# Minibinder designs against a Chitinophagaceae helix-turn-helix protein

Target, a helix-turn-helix protein from Chitinophagaceae: MARKAKQKVVIQTISDKEIDAIHLAIGKMLKERREALNATIDDFAYQVNISRSGLIRIEKGQDLTLRSLLKVVRGLGTTPEELFSAIPHKSSK

Starting binder: PDIEAMTDEELERYIREELLPAMREYEERAEREGRDPENDEALLEAMGLALDMKIEIYARRRARQ

All complexes were modelled and all binding outcomes predicted from them, not measured.

## 1. Binder positions 20, 54 and 55

Variant L20->F + K54->L + I55->T showed a loss in predicted affinity, so the starting binder remained the working design. In the binder's second helix, K54 had hydrogen-bonded to the backbone of target F84 and I87, which a leucine side chain cannot do. That loss may have outweighed the new contacts of T55 with target I14 and I19.

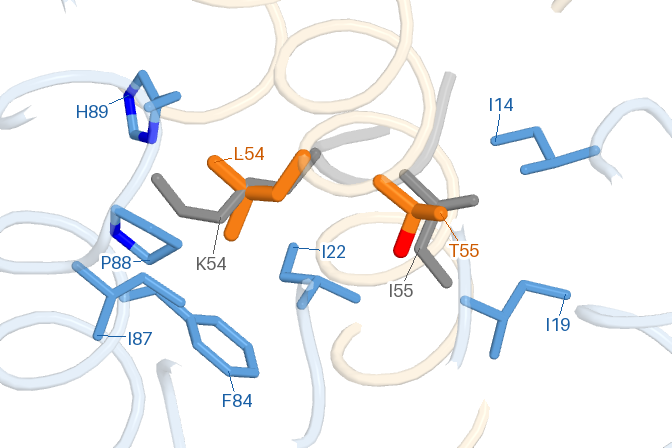
K54->L and I55->T near target I14, I19, F84 and I87, with old side chains gray, new ones orange and target residues blue. Here and below, any dashes link polar atoms that lie close in one sampled model; the text follows the consensus of the predictions, so the two can differ.

## 2. Binder positions 20, 58 and 59

L20->H + Y58->I + A59->Y was a large predicted loss for binding, and no reliable complex emerged. Binder Y58 had lain against target I22 and P88 and hydrogen-bonded to the P88 backbone, so removing its ring and hydroxyl may have contributed.

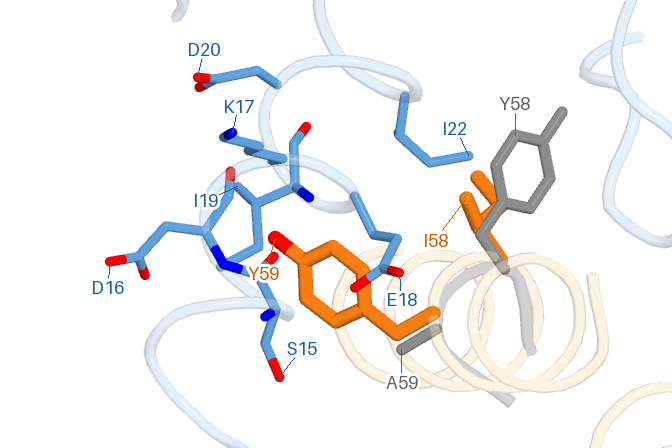
Y58->I and A59->Y, laid onto the earlier pose, near target E18, I19 and I22.

## 3. Binder positions 20, 27 and 54

Benchmarked against the working design, L20->F + E27->M + K54->L ranked far lower for predicted binding. Its placement was uncertain, but the changes removed both the lysine's hydrogen-bonding group and a first-helix glutamate that had touched target T79 and P80.

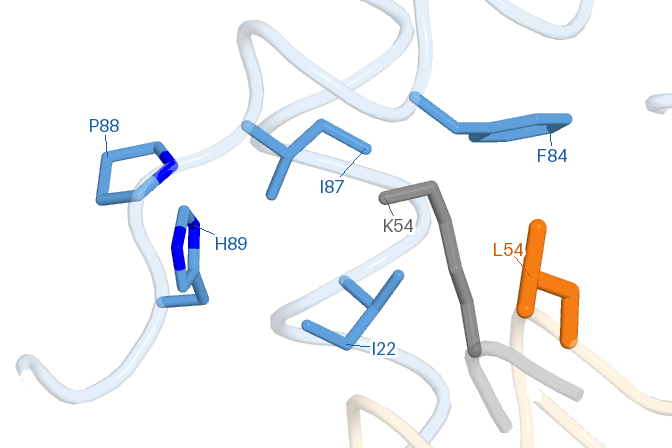
K54->L near target I22, F84, I87 and H89.

## 4. Binder positions 20, 24, 38 and 58

L20->Y + R24->F + E38->D + Y58->A was predicted to strongly disfavor complex formation. No dependable pose was available, although phenylalanine could not preserve the salt bridge from binder R24 to target E81, nor alanine the hydrogen bond from binder Y58 to target P88.

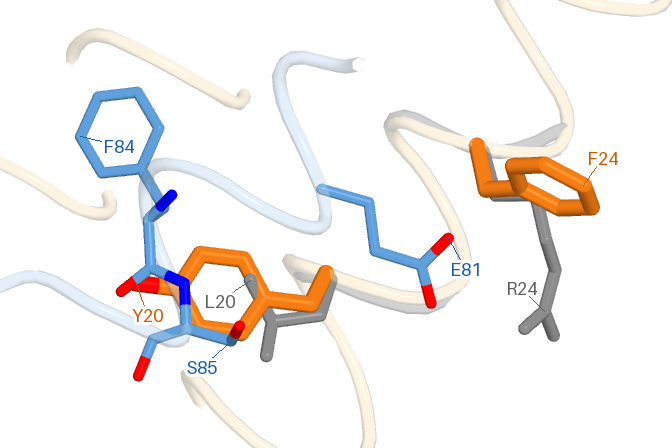
L20->Y and R24->F, laid onto the earlier pose, near target E81, F84 and S85.

## 5. Binder positions 20, 43, 55 and 56

Variant L20->F + L43->F + I55->T + E56->I gained predicted affinity and became the working design. Binder E56 had lacked a steady partner, whereas I56 and T55 both reached target I11. Binder F20 stayed against target E81 and F84, and F43 against target L70, while the unchanged Y58 added target A25 and I87. Broader nonpolar contact along the second helix may explain the gain, although no change was isolated.

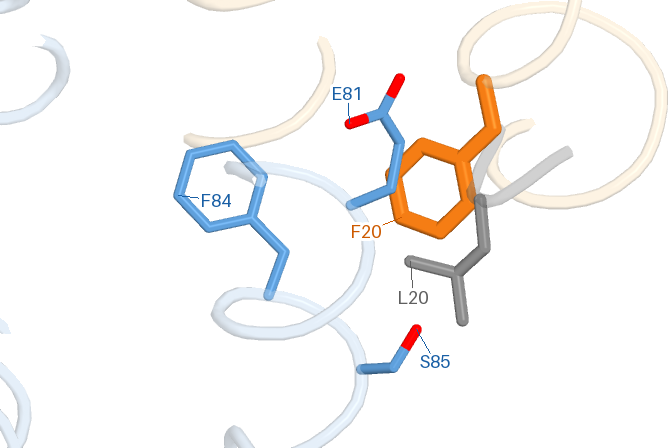
L20->F beside target E81, F84 and S85.

## 6. Binder positions 23, 36, 51 and 61

M23->Y + D36->H + L51->M + R61->A was a large loss for computed binding, with no trustworthy placement. In the loop between the binder's helices, D36 had paired with target R74, while binder M23 and L51 had met target P80 and F84, respectively. Lost charge pairing or a poorer fit could have been responsible.

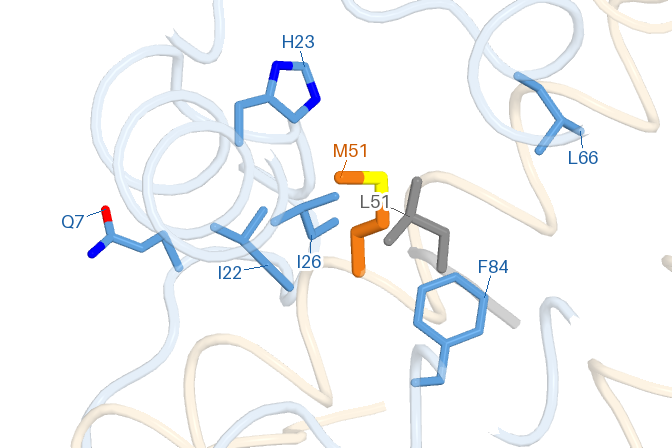
L51->M among target Q7, I26, L66 and F84.

## 7. Binder positions 3, 43, 51 and 59

Compared with the working design, I3->K + F43->Y + L51->F + A59->S ranked far lower for predicted binding. Binder F51 newly reached target I26 and L66, but K54 lost its hydrogen bond to the target F84 backbone, and S59 lacked alanine's contact with target I14. The larger ring at position 51 may have disturbed neighboring interactions.

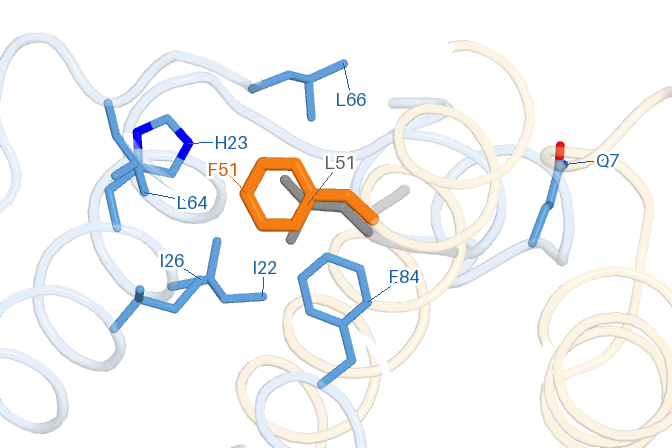
L51->F among target I22, I26, L66 and F84.

## 8. Binder positions 2, 4 and 54

D2->N + E4->R + K54->L was expected to strongly disfavor complex formation, and the pose was unresolved. Near the binder's N-terminus, E4 had hydrogen-bonded to target Q12 and T13. Its replacement coincided with removal of the K54 amine, so their effects could not be separated here.

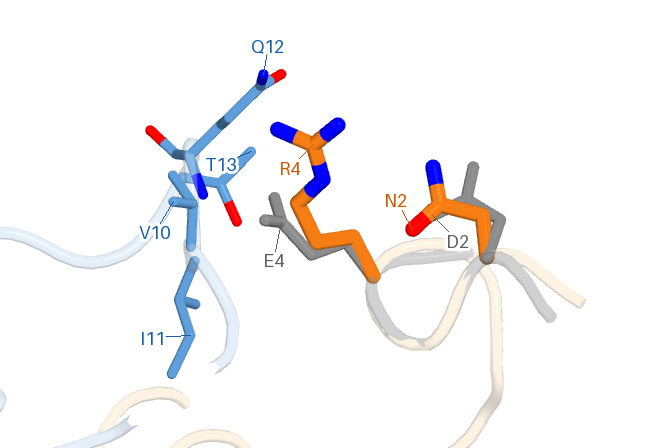
E4->R and D2->N, laid onto the earlier pose, near target V10, I11, Q12 and T13.

## 9. Binder positions 43, 51 and 62

Variant F43->S + L51->K + R62->E showed a large drop in predicted affinity and could not be placed reliably. Binder F43 and L51 had covered target L70 and F84, and a small polar serine and a charged lysine were probably poor partners for those hydrophobic residues.

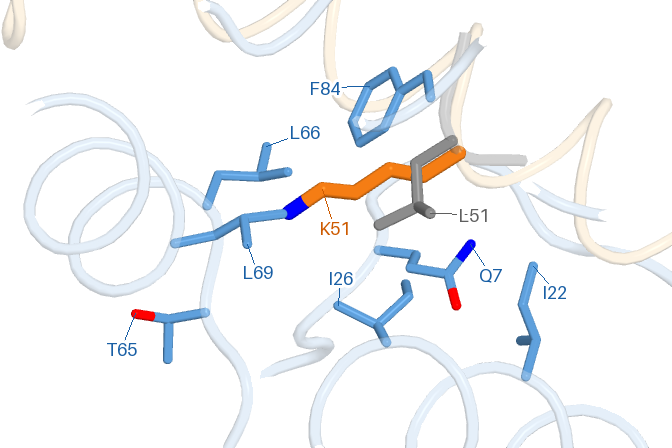
L51->K, laid onto the earlier pose, among target I26, L66, L69 and F84.

## 10. Binder positions 4, 37 and 45

E4->R + P37->A + E45->D was a predicted gain for binding, and all three changes entered the working design. Binder position 4 exchanged its contacts with target I11, Q12 and T13 for a salt bridge to target E18. Binder A37 only grazed the target, and D45 had no steady partner. Elsewhere, binder R24 paired with target E81, D52 met target I14, and T55 met target E18. Better charge pairing was a plausible explanation.

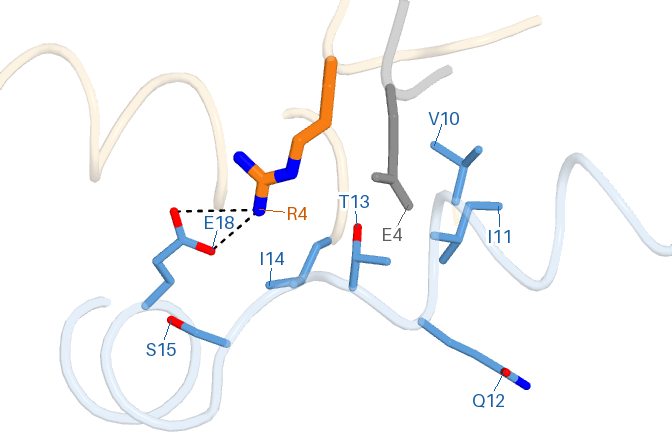
E4->R near target I11, Q12, T13 and E18.

## 11. Binder positions 25, 37 and 54

Benchmarked against the working design, E25->R + A37->P + K54->L ranked far lower for predicted binding. Binder R25 and P37 made no steady target contact. L54 still touched target F84 but lacked lysine's hydrogen bond to its backbone, which seemed the likeliest cause.

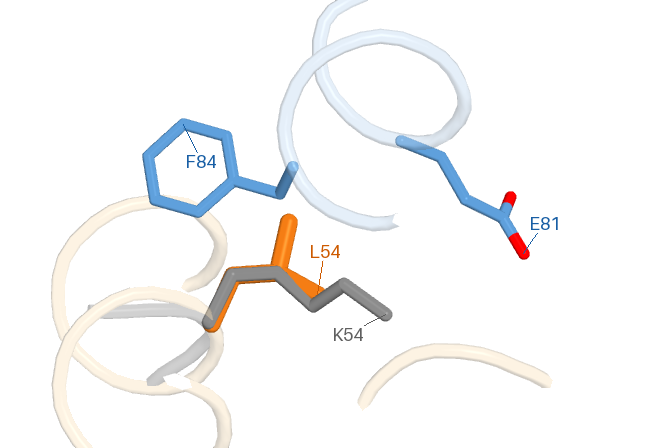
K54->L near target E81 and F84, with the old binder laid onto the new pose.

## 12. Binder positions 26, 37 and 54

Y26->D + A37->P + K54->L was predicted to weigh heavily against complex formation, and no credible pose resulted. The lysine's amine was again absent. Binder Y26 had no steady target partner, but aspartate, a poor helix former, might also have unsettled the first helix.

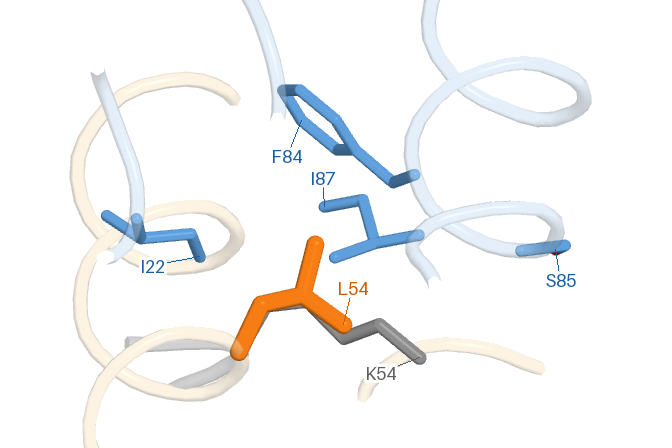
K54->L, laid onto the earlier pose, near target I22, F84, S85 and I87.

## 13. Binder positions 25, 37 and 41

Variant E25->R + A37->P + E41->D showed essentially no change in predicted affinity and was not kept. The changed residues had little or no target contact, and binder E38 replaced E27 in a salt bridge to target R74. Because design 11 shared E25->R and A37->P, this result pointed to K54->L as the main source of that earlier loss.

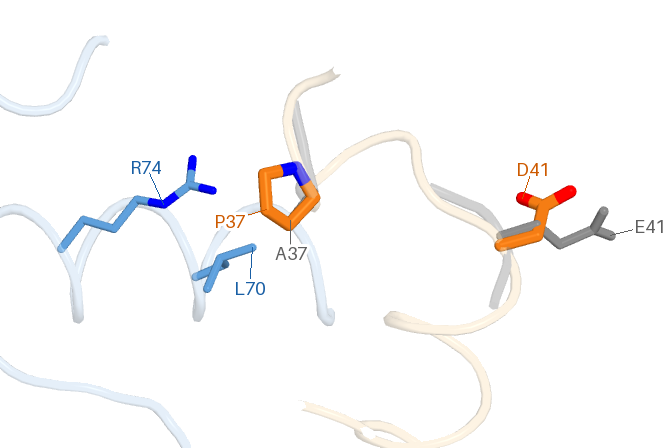
A37->P and E41->D with target L70 and R74.

## 14. Binder positions 20, 36, 38 and 56

F20->M + D36->G + E38->Q + I56->V was a large predicted loss for binding. The pose was too uncertain to interpret. Possible causes included the removal of acidic loop residues near target R67 and R74, and reduced nonpolar coverage of target F84 and I14.

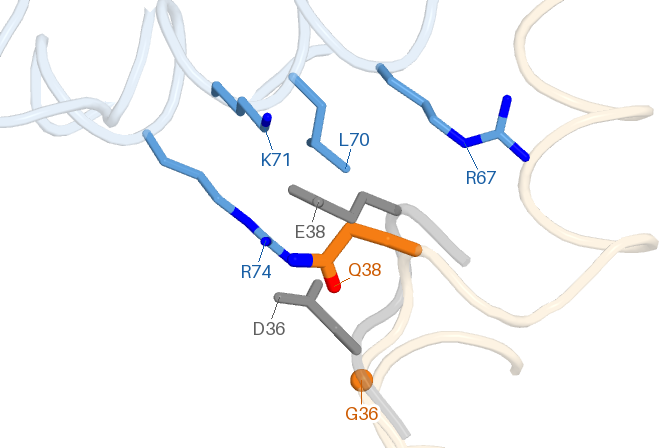
E38->Q and D36->G, laid onto the earlier pose, near target R67, K71 and R74.

## 15. Binder positions 38, 44 and 49

Relative to the working design, E38->K + L44->Q + L49->I ranked far lower for computed binding and yielded no reliable complex. Binder E38 had made a backbone hydrogen bond to target R67. Lysine there might have been repelled by target R67, K71 and R74, while Q44 introduced a polar group near target L66.

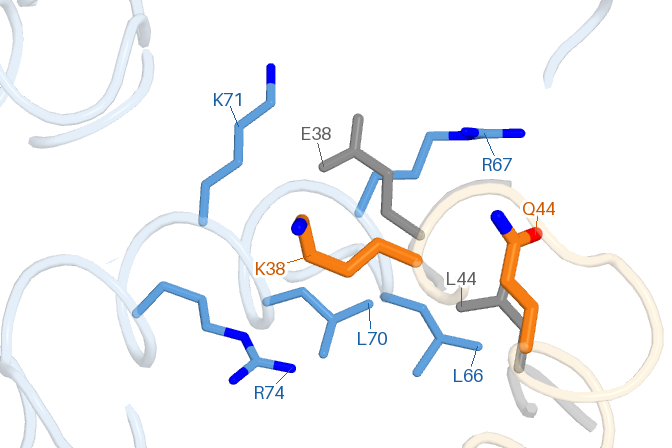
E38->K and L44->Q near target L66, R67, K71 and R74.

## 16. Binder positions 4, 44, 47 and 59

R4->N + L44->Y + M47->L + A59->T was expected to strongly disfavor complex formation. Binder N4 hydrogen-bonded to target T13, but the salt bridge to target E18 was gone. Binder L47 missed target L69 and L70, which the longer methionine had reached. The closer contact of Y44 with target L66, R67 and L70 apparently did not compensate.

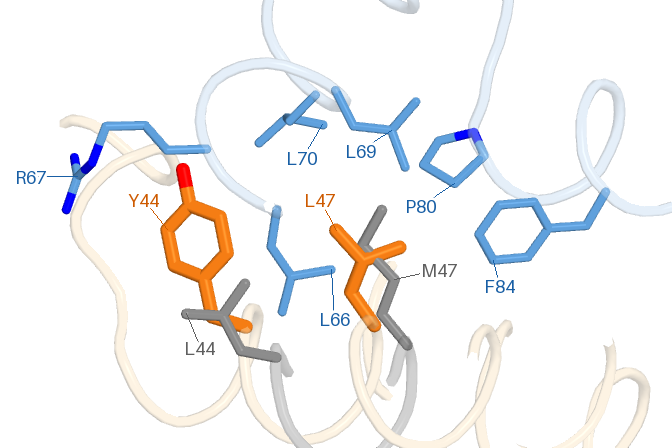
M47->L and L44->Y among target L66, L69, L70, P80 and F84.

## 17. Binder positions 38, 47, 48 and 51

Variant E38->D + M47->Y + G48->M + L51->W showed a large loss in predicted affinity and had no well-defined placement. Binder M47, G48 and L51 had faced the hydrophobic surface around target L66 and F84, and enlarging them together may have overcrowded it.

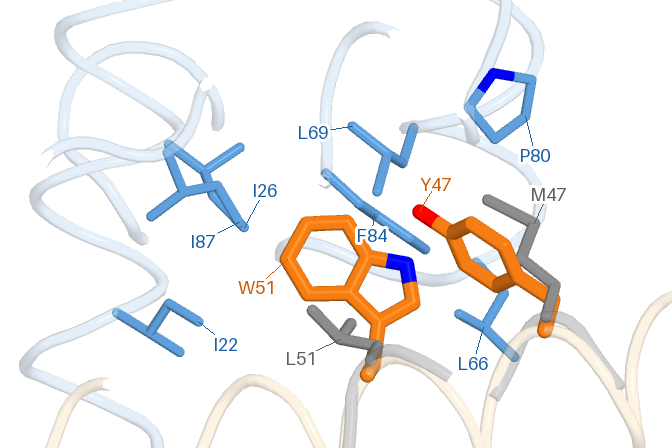
M47->Y and L51->W, laid onto the earlier pose, among target I26, L66, L69 and F84.

## 18. Binder positions 4, 36 and 54

R4->E + D36->S + K54->F was a large predicted loss for binding. The binder shifted, and its positions 4 and 36 lost their salt bridges to target E18 and R74. Binder F54 rested against target F84 and H89 without the backbone hydrogen bond, suggesting that aromatic contact could not replace the missing polar interactions.

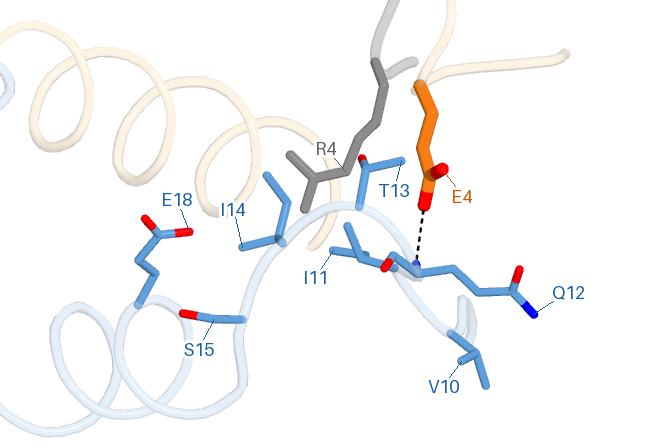
R4->E near target V10, I11, T13 and E18.

## What the predictions favored

Design 10 was the best overall and ranked far above the starting binder for predicted binding. It carried E4->R + L20->F + P37->A + L43->F + E45->D + I55->T + E56->I.

Final binder: PDIRAMTDEELERYIREELFPAMREYEERAEREGRDAENDEAFLDAMGLALDMKTIIYARRRARQ

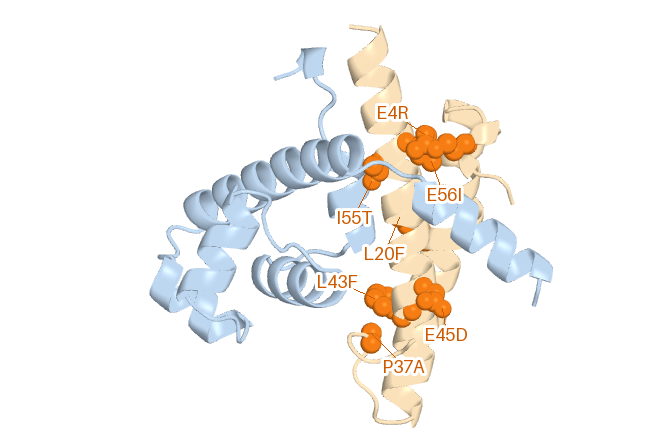
The final complex, with the target pale blue, the binder pale orange and side chains that differ from the start as orange spheres.

The predictions favored a hydrophobic center, with flexible binder M47 spanning target L66, L69, L70, P80 and F84, surrounded by binder F20, M23, F43, A50 and L51. Farther along the second helix, the β-branched T55 and I56 covered target I14, and aromatic Y58 lay across target A21, I22, A25, I87 and P88.

Among polar residues, lysine at binder position 54 had the strongest support, probably because it hydrogen-bonded to the target F84 backbone. The favored design also matched charges, with binder R4 and R24 opposite target E18 and E81, binder E27 and D36 opposite target R74, and acidic E38 near target R67.

The predictions argued against hydrophobic replacements for binder K54, bulkier or charged residues at position 51, and replacement of M47, Y58, D36 or E38. Because every design combined several changes, these single-position preferences remained inferences.